# Side-chain changes in an antibody Fv against a cupin protein

The target was an (S)-ureidoglycine aminohydrolase cupin domain-containing protein.

Target sequence: MSQIGIEKGLSLQEAKRRGVFAWPTWECAASIFPWTYDADEECYLLEGRVEVTPEGGEPVSFGAGDYVRFPAGMSCTWRVIEPVRKHYVFR

Starting Fv, with heavy and light chains each numbered sequentially: VH: EVQLLESGGGLVQPGGSLRLSCAASGFTFSKANMSWVRQAPGKGLEWVSAIYPHRGPIYYADSVKGRFTISRDNSKNTLYLQMNSLRAEDTAVYYCAKLGDSINVAVFWGQGTLVTVSS VL: DIVMTQSPDSLAVSLGERATINCKSSQSLLLKLIDINFLAWYQQKPGQPPKLLIYWASTRFSGVPDRFSGSGSGTDFTLTISSLQAEDVAVYYCQQDRAYPRTFGQGTKVEIK

Co-folded model of the target and the binder:
């Protein structure tokens, strides 16, 4: 998959069913930084608001309650607008 | 069994520098959230710094920001704390801590290393 | 910064009796989306590093005896030792992990009366 996938407003029950809360945690203050994915990432945001812009692509926005997939090989710019807390896993 | 062993503490003059090391074993260090916590003699715990894996964010207490630098070397399974411009109030036992995999609180603690800042 | 205030500063309790320690935060520690309070309790015995007792306000960490329990929500939290044992003589700290910088309460020393 070569694009960011977003499931908006994933229910807490479905997040639990997926085992999200056993995954590592990550927190990030408001900031802007470049990133390159060496592996696929899946994550569930507990709080925050973010805009991620792939190189050569359009910005994608997501926030609290969203489940997001990032494809391996993508380079992008993260814009953390409101501080993020998430669970994540690399595939 | 998780093990954390701090080293590098000692006596240093105000304005001096010291580098603490924390040797880690018994877990995948490159994936772990790590932290430093200190305790001045006879006083309570004070959170100092945390570092996330995967080029993730670094956080500092206001009292040390700009003077201390947390870092990690995944090839050596070692966490570091570079302490510059040391002050008397930095005198403390410094603990290395491994945060939980899915809970971001200190689950494993080292035995600590004493730093004394005195003329 | 979120200020954590514990009470009392020290507490003397007879063996087998209940010990109660309070912790108050200057801001809510509740993350409403998941209904979790980001509050932990640590025990530090003399001459030892701290040990985790409770996380998420009320969840006992693995290997922690049943006599330790945590309760509370928002800004007010309690650690209860239902029947104090000799080995429970320690200083107890609450800590918030809701925001950076992380902050601890000042500690509560528990002694045998």
């Amino acid at each position: 998959m070569s694009q960011i996938g977003i499931e908006k407003g994933l229910s807490l029950q479905e997040a639990k069913r997926r085992g999200v809360f056993a995954w590592p945690t990550w927190e990030c203050a408001a900031s802007i930084f470049p990133w390159t994915y060496d592996a696929d990432e899946e994550c569930y945001l507990l709080e925050g608001r973010v805009e991620v812009t792939p190189e050569g692509g359009e910005p994608v926005s997501f926030g609290a309650g969203d489940y997001v997939r990032f494809p391996a090989g993508m380079s992008c710019t993260w814009r953390v607008i409101e501080p993020v807390r998430k669970h994540y896993v690399f595939r | 069994e998780v093990q954390l062993l701090e080293s590098g503490g000692g006596l240093v003059q105000p304005g001096g520098s010291l580098r603490l090391s924390c040797a880690a074993s018994g877990f995948t260090f490159s994936k772990a959230n790590m932290s430093w916590v200190r305790q001045a003699p006879g006083k309570g715990l004070e959170w100092v710094s945390a570092i996330y894996p995967h080029r993730g964010p670094i956080y500092y207490a206001d009292s040390v920001k700009g003077r201390f630098t947390i870092s990690r070397d995944n090839s050596k399974n070692t966490l570091y704390l570079q302490m510059n411009s040391l002050r008397a109030e930095d005198t403390a036992v410094y603990y290395c801590a491994k945060l939980g995999d899915s809970i971001n609180v200190a689950v494993f603690w080292g035995q600590g290393t004493l730093v004394t800042v005195s003329s | 910064d979120i200020v954590m205030t514990q009470s009392p500063d020290s507490l003397a309790v007879s063996l087998g009796e209940r010990a109660t320690i309070n912790c108050k935060s200057s801001q809510s520690l509740l993350l409403k989306l998941i209904d979790i309070n980001f509050l932990a309790w640590y025990q530090q015995k003399p001459g030892q590093p701290p040990k985790l007792l409770i996380y998420w306000a009320s969840t006992r960490f693995s290997g922690v005896p049943d006599r330790f329990s945590g309760s509370g929500s928002g800004t007010d939290f309690t650690l209860t030792i239902s029947s104090l044992q000799a080995e429970d003589v320690a200083v107890y700290y609450c800590q918030q992990d809701r925001a950076y910088p992380r902050t601890f309460g000042q500690g509560t020393k528990v002694e045998i009366k």

All structures and binding outcomes described here were computed, not measured.

## Heavy Y59I

Heavy Y59, in CDR-H2, hydrogen-bonded to the backbone of target E27, C28 and A29. The Y59I mutation was predicted to spare affinity for the target, and the starting design was retained. Isoleucine made no lasting contact, and heavy Y52 exchanged its hydrogen bond to target E27 for packing. The contacts did not explain why losing these bonds cost so little.

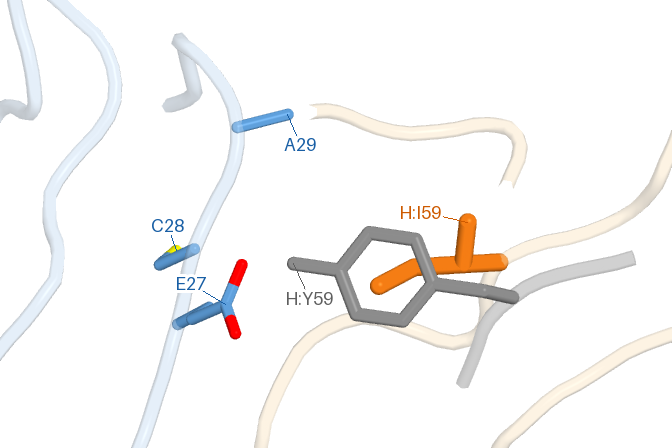
Heavy Y59I beside target E27, C28 and A29, with the old side chain gray, the new one orange and the target residues blue. In every panel, a dashed line is a polar contact in that particular model; a bond that most other predictions lack is treated as absent in the text.

## Heavy G56V and light L33D

Heavy G56 grazed target W26, while light L33, in CDR-L1, lay against target L46 and G65. The binder with heavy G56V and light L33D was predicted to underperform the best design so far.

The valine reached target F33 and made a backbone hydrogen bond to W26, but the aspartate only brushed target L12. Nearby, heavy H54 and R55 lost their packing against target Y88 and W35, respectively. A charge was probably unwelcome beside the target's leucines, although either change could have been responsible.

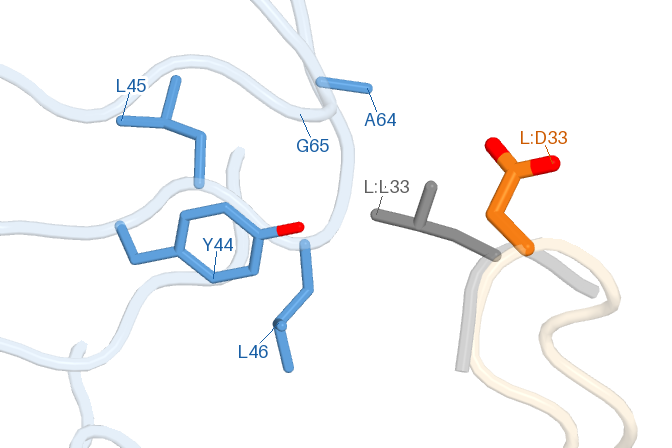
Light L33D beside target Y44, L45, L46, A64 and G65.

## Light L31F and L33V

Light L31 rested on target L46 and E47, and light L33 on L46 and G65. For the L31F and L33V variant, the predicted strength of binding shrank sharply. No reliable model of the complex emerged. A larger ring at one position and a shorter, branched side chain at the other may have spoiled the fit around target L46.

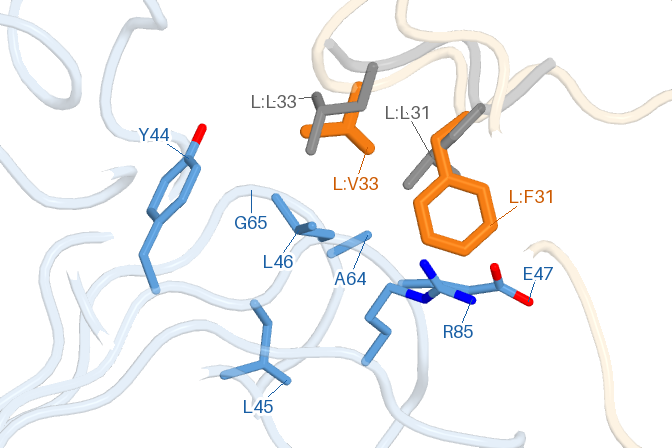
Light L31F and L33V beside target Y44, L46, E47, G65 and R85.

## Heavy L99N

Heavy L99, in CDR-H3, had no consistent contact with the target. The L99N mutation was predicted to boost affinity and was carried forward. Asparagine made no steady contact either, but heavy D101 gained a backbone-to-backbone hydrogen bond with target T25. The benefit therefore seemed indirect, perhaps arising from a loop shape that brought the two main chains together.

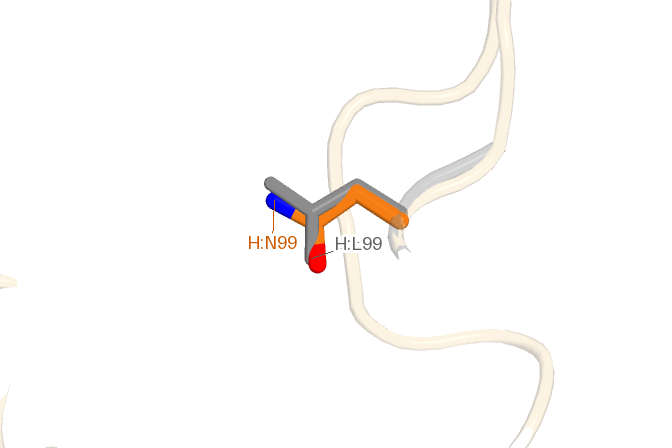
Heavy L99N, with no target residue near enough to be drawn.

## Light I34V and R102S

Light I34 sat against the hydrophobic target residues L12, F21 and L46. Light R102 formed a salt bridge with target E27 while lying near the similarly charged R85. The binder with I34V and R102S fell far behind the best design so far in predicted binding, and it could not be placed on the target with confidence. Reduced hydrophobic bulk and the loss of a charge pair were both plausible causes, which this mutant could not separate.

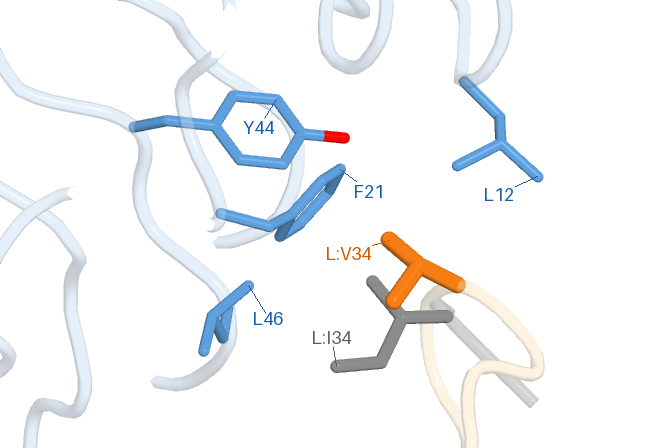
Light I34V beside target L12, F21, Y44 and L46.

## Heavy P53G

Heavy P53 made only glancing contact with target Y88. For the P53G variant, the computed strength of binding persisted, and the change was not adopted. Glycine did not engage the target, but the surrounding hydrogen bonds shifted. Heavy Y52 gained one to the backbone of target E27 and heavy R55 one to target W26, while heavy Y59 and N104 each lost one to E27. These gains and losses may have cancelled.

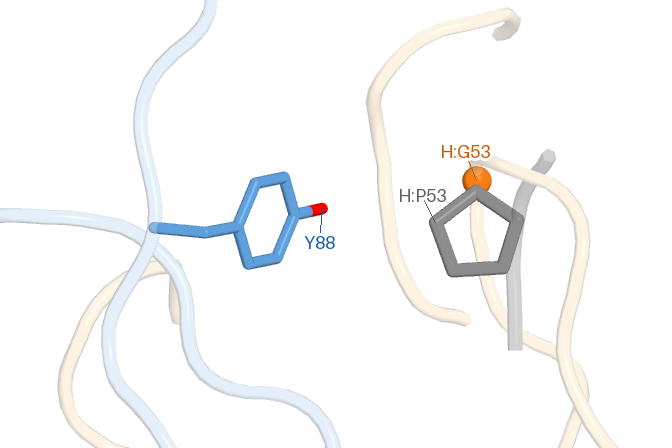
Heavy P53G beside target Y88.

## Heavy Y52N

Heavy Y52 leaned against target W26. The Y52N mutation was predicted to compromise affinity for the target. Asparagine hydrogen-bonded to the backbone of target E27, and a few contacts formed elsewhere, but heavy H54, R55 and P57 lost their packing against target F90, W35 and W26, respectively. The tyrosine ring had probably helped to seat CDR-H2 on this aromatic surface.

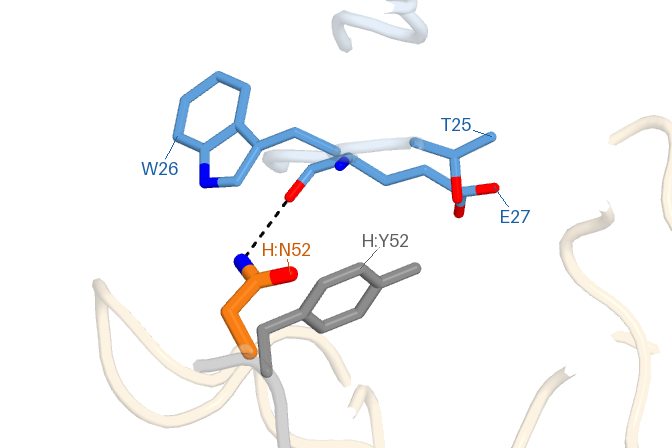
Heavy Y52N beside target T25, W26 and E27.

## Heavy H54Y

Heavy H54 touched the rings of target Y88 and F90. The binder with H54Y was predicted to outbind the best design so far, and the change was kept alongside heavy L99N. Tyrosine had the same two partners, so no new contact accounted for the gain. Its larger ring may simply have covered the aromatic pair better than the imidazole did.

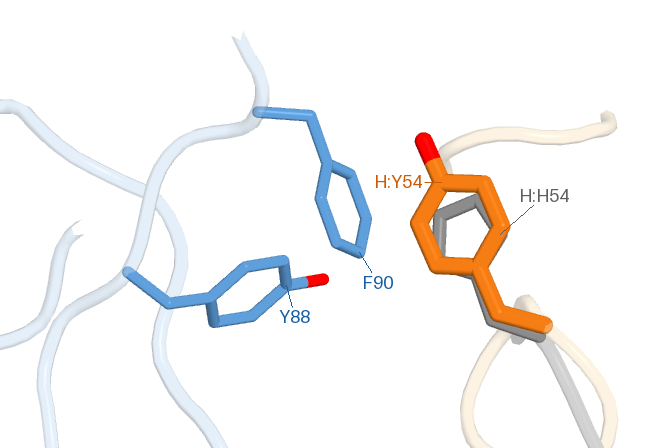
Heavy H54Y beside target Y88 and F90.

## Heavy Y54F and light R102K

Heavy Y54 now lay against target Y88 and F90, and light R102 still paired with target E27. For the variant with heavy Y54F and light R102K, the modelled strength of binding shrank greatly.

The contacts gave little hint of why. Phenylalanine kept both partners and added target W35, lysine kept the salt bridge, and light D97 gained another with target R85. The tyrosine hydroxyl, the hydrogen-bonding geometry of arginine, or both may have mattered.

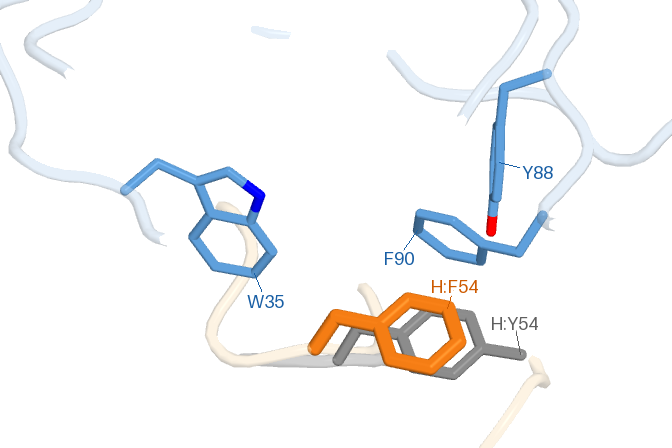
Heavy Y54F beside target W35, Y88 and F90.

## Heavy Y59I in a new background

With heavy L99N and H54Y in place, heavy Y59 hydrogen-bonded to the backbone of target E27 and C28. Here the Y59I mutation was predicted to compromise affinity severely. Isoleucine, whose side chain cannot form hydrogen bonds, again found no stable partner, although heavy N33, Y52 and Y54 gained contacts. Since the same change had been tolerated earlier, the value of the tyrosine apparently depended on the rest of the binder, in a way the contacts did not reveal.

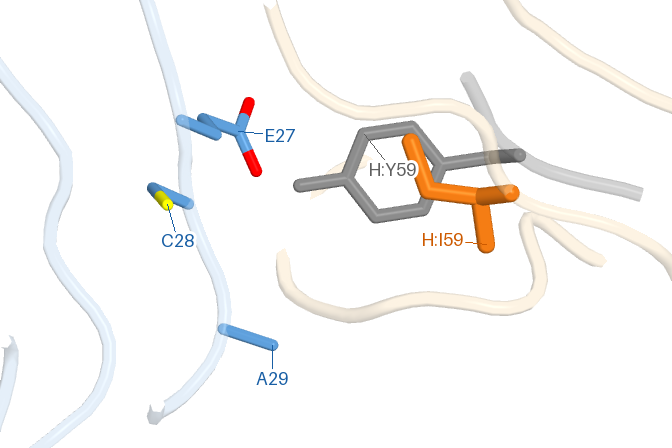
Heavy Y59I beside target E27, C28 and A29.

## Light L33Y and F38L

Light L33 covered target L46 and G65, and light F38 lay against target R85. The binder with L33Y and F38L was predicted to underperform the best design so far by a wide margin.

The tyrosine spread over target L12, Y44, A64 and G65 and hydrogen-bonded to Y44, but no longer packed against L46. The new leucine scarcely reached target R85. Uncovering L46 or removing a ring suited to a cation–π interaction could each have outweighed the added contacts.

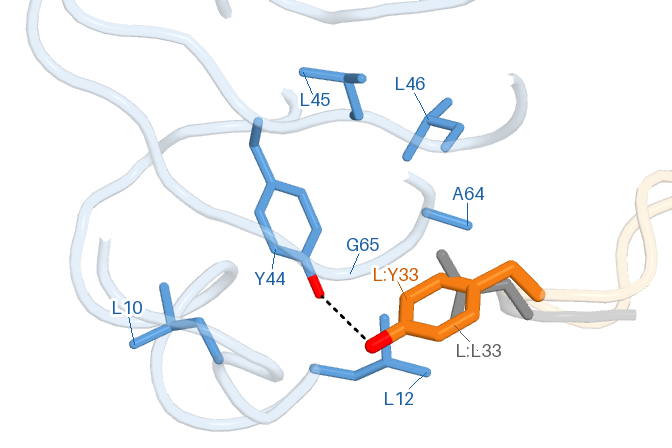
Light L33Y beside target L12, Y44, L46, A64 and G65.

## Heavy Y52N and G56I

Heavy Y52 packed against target W26, which heavy G56 only skimmed. For the Y52N and G56I variant, the predicted strength of binding fell steeply.

Asparagine touched target W26 and bonded to the E27 backbone, while isoleucine met target C28 and F33. However, heavy Y54 left target Y88 and F90 for W26 and W35, and heavy P57 lost W26. As with Y52N alone, the loop appeared to have shifted, and the added bulk at heavy position 56 may have aggravated this.

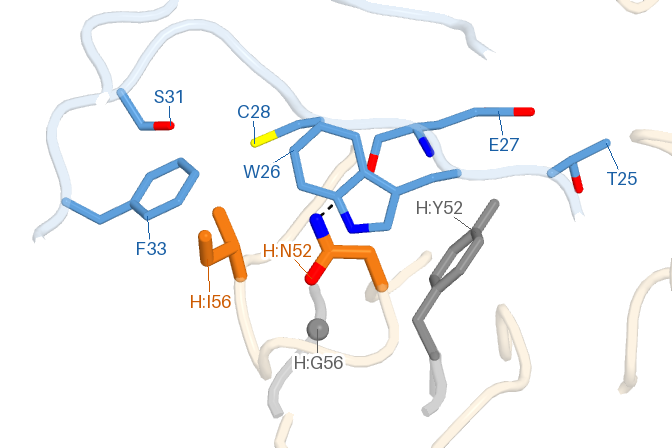
Heavy Y52N and G56I beside target T25, W26, E27, C28 and F33.

## Heavy R55M

In the best design so far, heavy R55 made only marginal contact with target W35. The R55M mutation was predicted to compromise affinity for the target. Methionine had no persistent contact, but so small a difference hardly explained the result. The positive charge or the polarity of arginine may have been useful at this position.

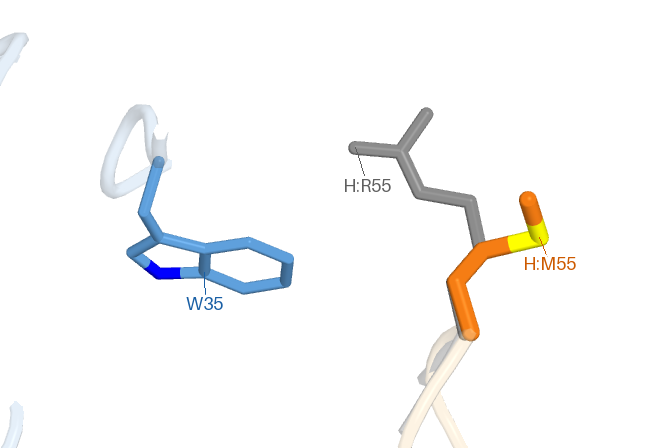
Heavy R55M beside target W35.

## Light L31S

Light L31 bridged target L46 and E47. The binder with L31S was predicted to fall well short of the best design so far. Serine retained only a faint contact with E47, and heavy D101 lost its backbone bond to target T25. A small polar side chain probably could not replace the hydrophobic surface that leucine had presented to target L46.

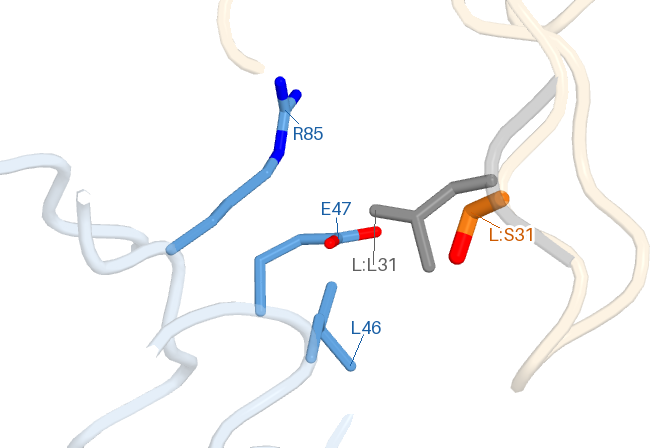
Light L31S beside target L46, E47 and R85.

## Heavy P57T and N104D

Heavy P57 rested on target W26 and C28, and heavy N104 hydrogen-bonded to target E27. For the P57T and N104D variant, the predicted strength of binding grew, and both changes were carried forward.

Threonine both packed against target W26 and hydrogen-bonded to it, and heavy Y54 added a backbone bond to the same residue. Target T25 gained a hydrogen bond from heavy N33 and packing from heavy Y52, but lost its bond to heavy D101. The new aspartate placed a negative charge near target E27, which is ordinarily unfavorable. A closer fit along T25 and W26 may have outweighed that repulsion, but neither change was tested alone.

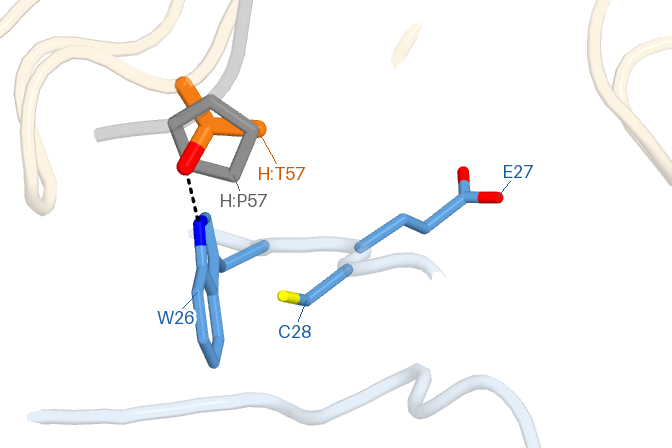
Heavy P57T beside target W26, E27 and C28.

## Light F38Y

Light F38 still lay against target R85. The F38Y mutation was predicted to spare affinity for the target and was not retained. Tyrosine made the same contact, suggesting that either ring suited the arginine and that the hydroxyl added little.

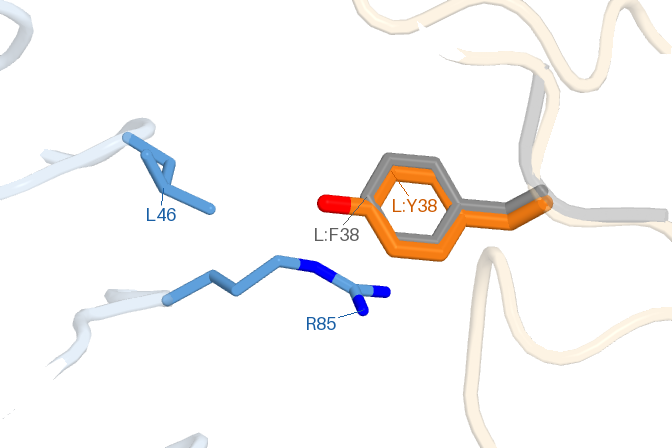
Light F38Y beside target L46 and R85.

## Light Y100N

Light Y100, in CDR-L3, packed against target E27. The binder with Y100N roughly matched the best design so far in predicted binding and did not replace it. Asparagine hydrogen-bonded to the same glutamate, a polar contact that may have compensated for the lost packing.

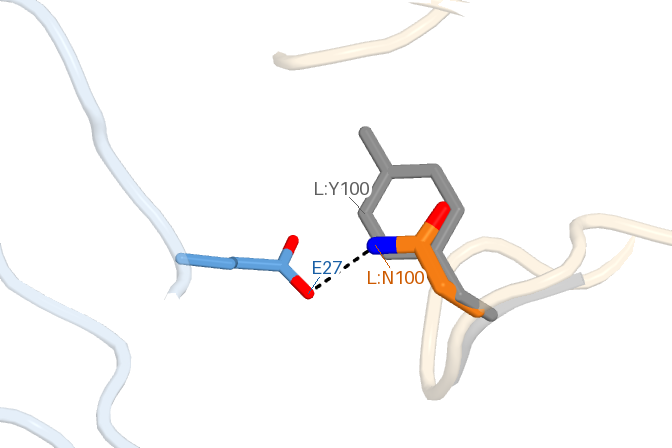
Light Y100N beside target E27.

## The final design

The best design overall carried heavy H54Y, P57T, L99N and N104D, with the light chain unchanged. It was predicted to bind far better than the starting Fv, and its interface was modelled with confidence. In this complex heavy Y54 packed against target W26, Y88 and F90 and also hydrogen-bonded to target E41 and K86, suggesting a role for its hydroxyl as well as its ring.

Final sequence: VH: EVQLLESGGGLVQPGGSLRLSCAASGFTFSKANMSWVRQAPGKGLEWVSAIYPYRGTIYYADSVKGRFTISRDNSKNTLYLQMNSLRAEDTAVYYCAKNGDSIDVAVFWGQGTLVTVSS VL: DIVMTQSPDSLAVSLGERATINCKSSQSLLLKLIDINFLAWYQQKPGQPPKLLIYWASTRFSGVPDRFSGSGSGTDFTLTISSLQAEDVAVYYCQQDRAYPRTFGQGTKVEIK

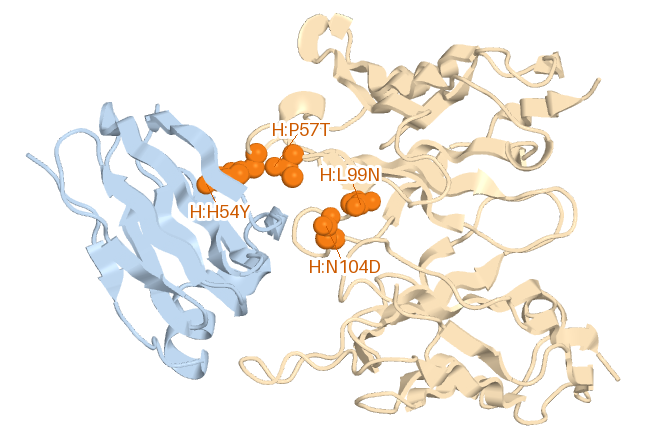
The whole final complex, with the target pale blue, the binder pale orange and the side chains that differ from the start as orange spheres.

## What the target asked of a binder

Along target T25 to A29 and the neighboring aromatic residues, the predictions favored side chains that combined packing with hydrogen bonding. These were tyrosines at heavy 52, 54 and 59, with the need for Y59 emerging only in an improved background. Arginine was preferred to methionine at heavy 55, and asparagine to leucine at heavy 99, outside direct contact. Heavy T57 and D104 were favored as a pair.

Around target L46, the predictions favored aliphatic side chains: leucines at light 31 and 33 and isoleucine at light 34. Every mutant that altered this group fared worse, although only L31S was tested singly. Among the target's charged residues, E27 paired with light R102 and E47 with light R98, which was never varied. Target R85 accepted either phenylalanine or tyrosine at light 38, and light 100 tolerated asparagine.

The predictions argued against small polar or charged residues facing the L46 patch and against removing the CDR-H2 tyrosines. They also counselled caution with bulk at heavy 56, loss of the ring at light 38 and replacement of light R102, each seen only in double mutants with weaker predicted binding.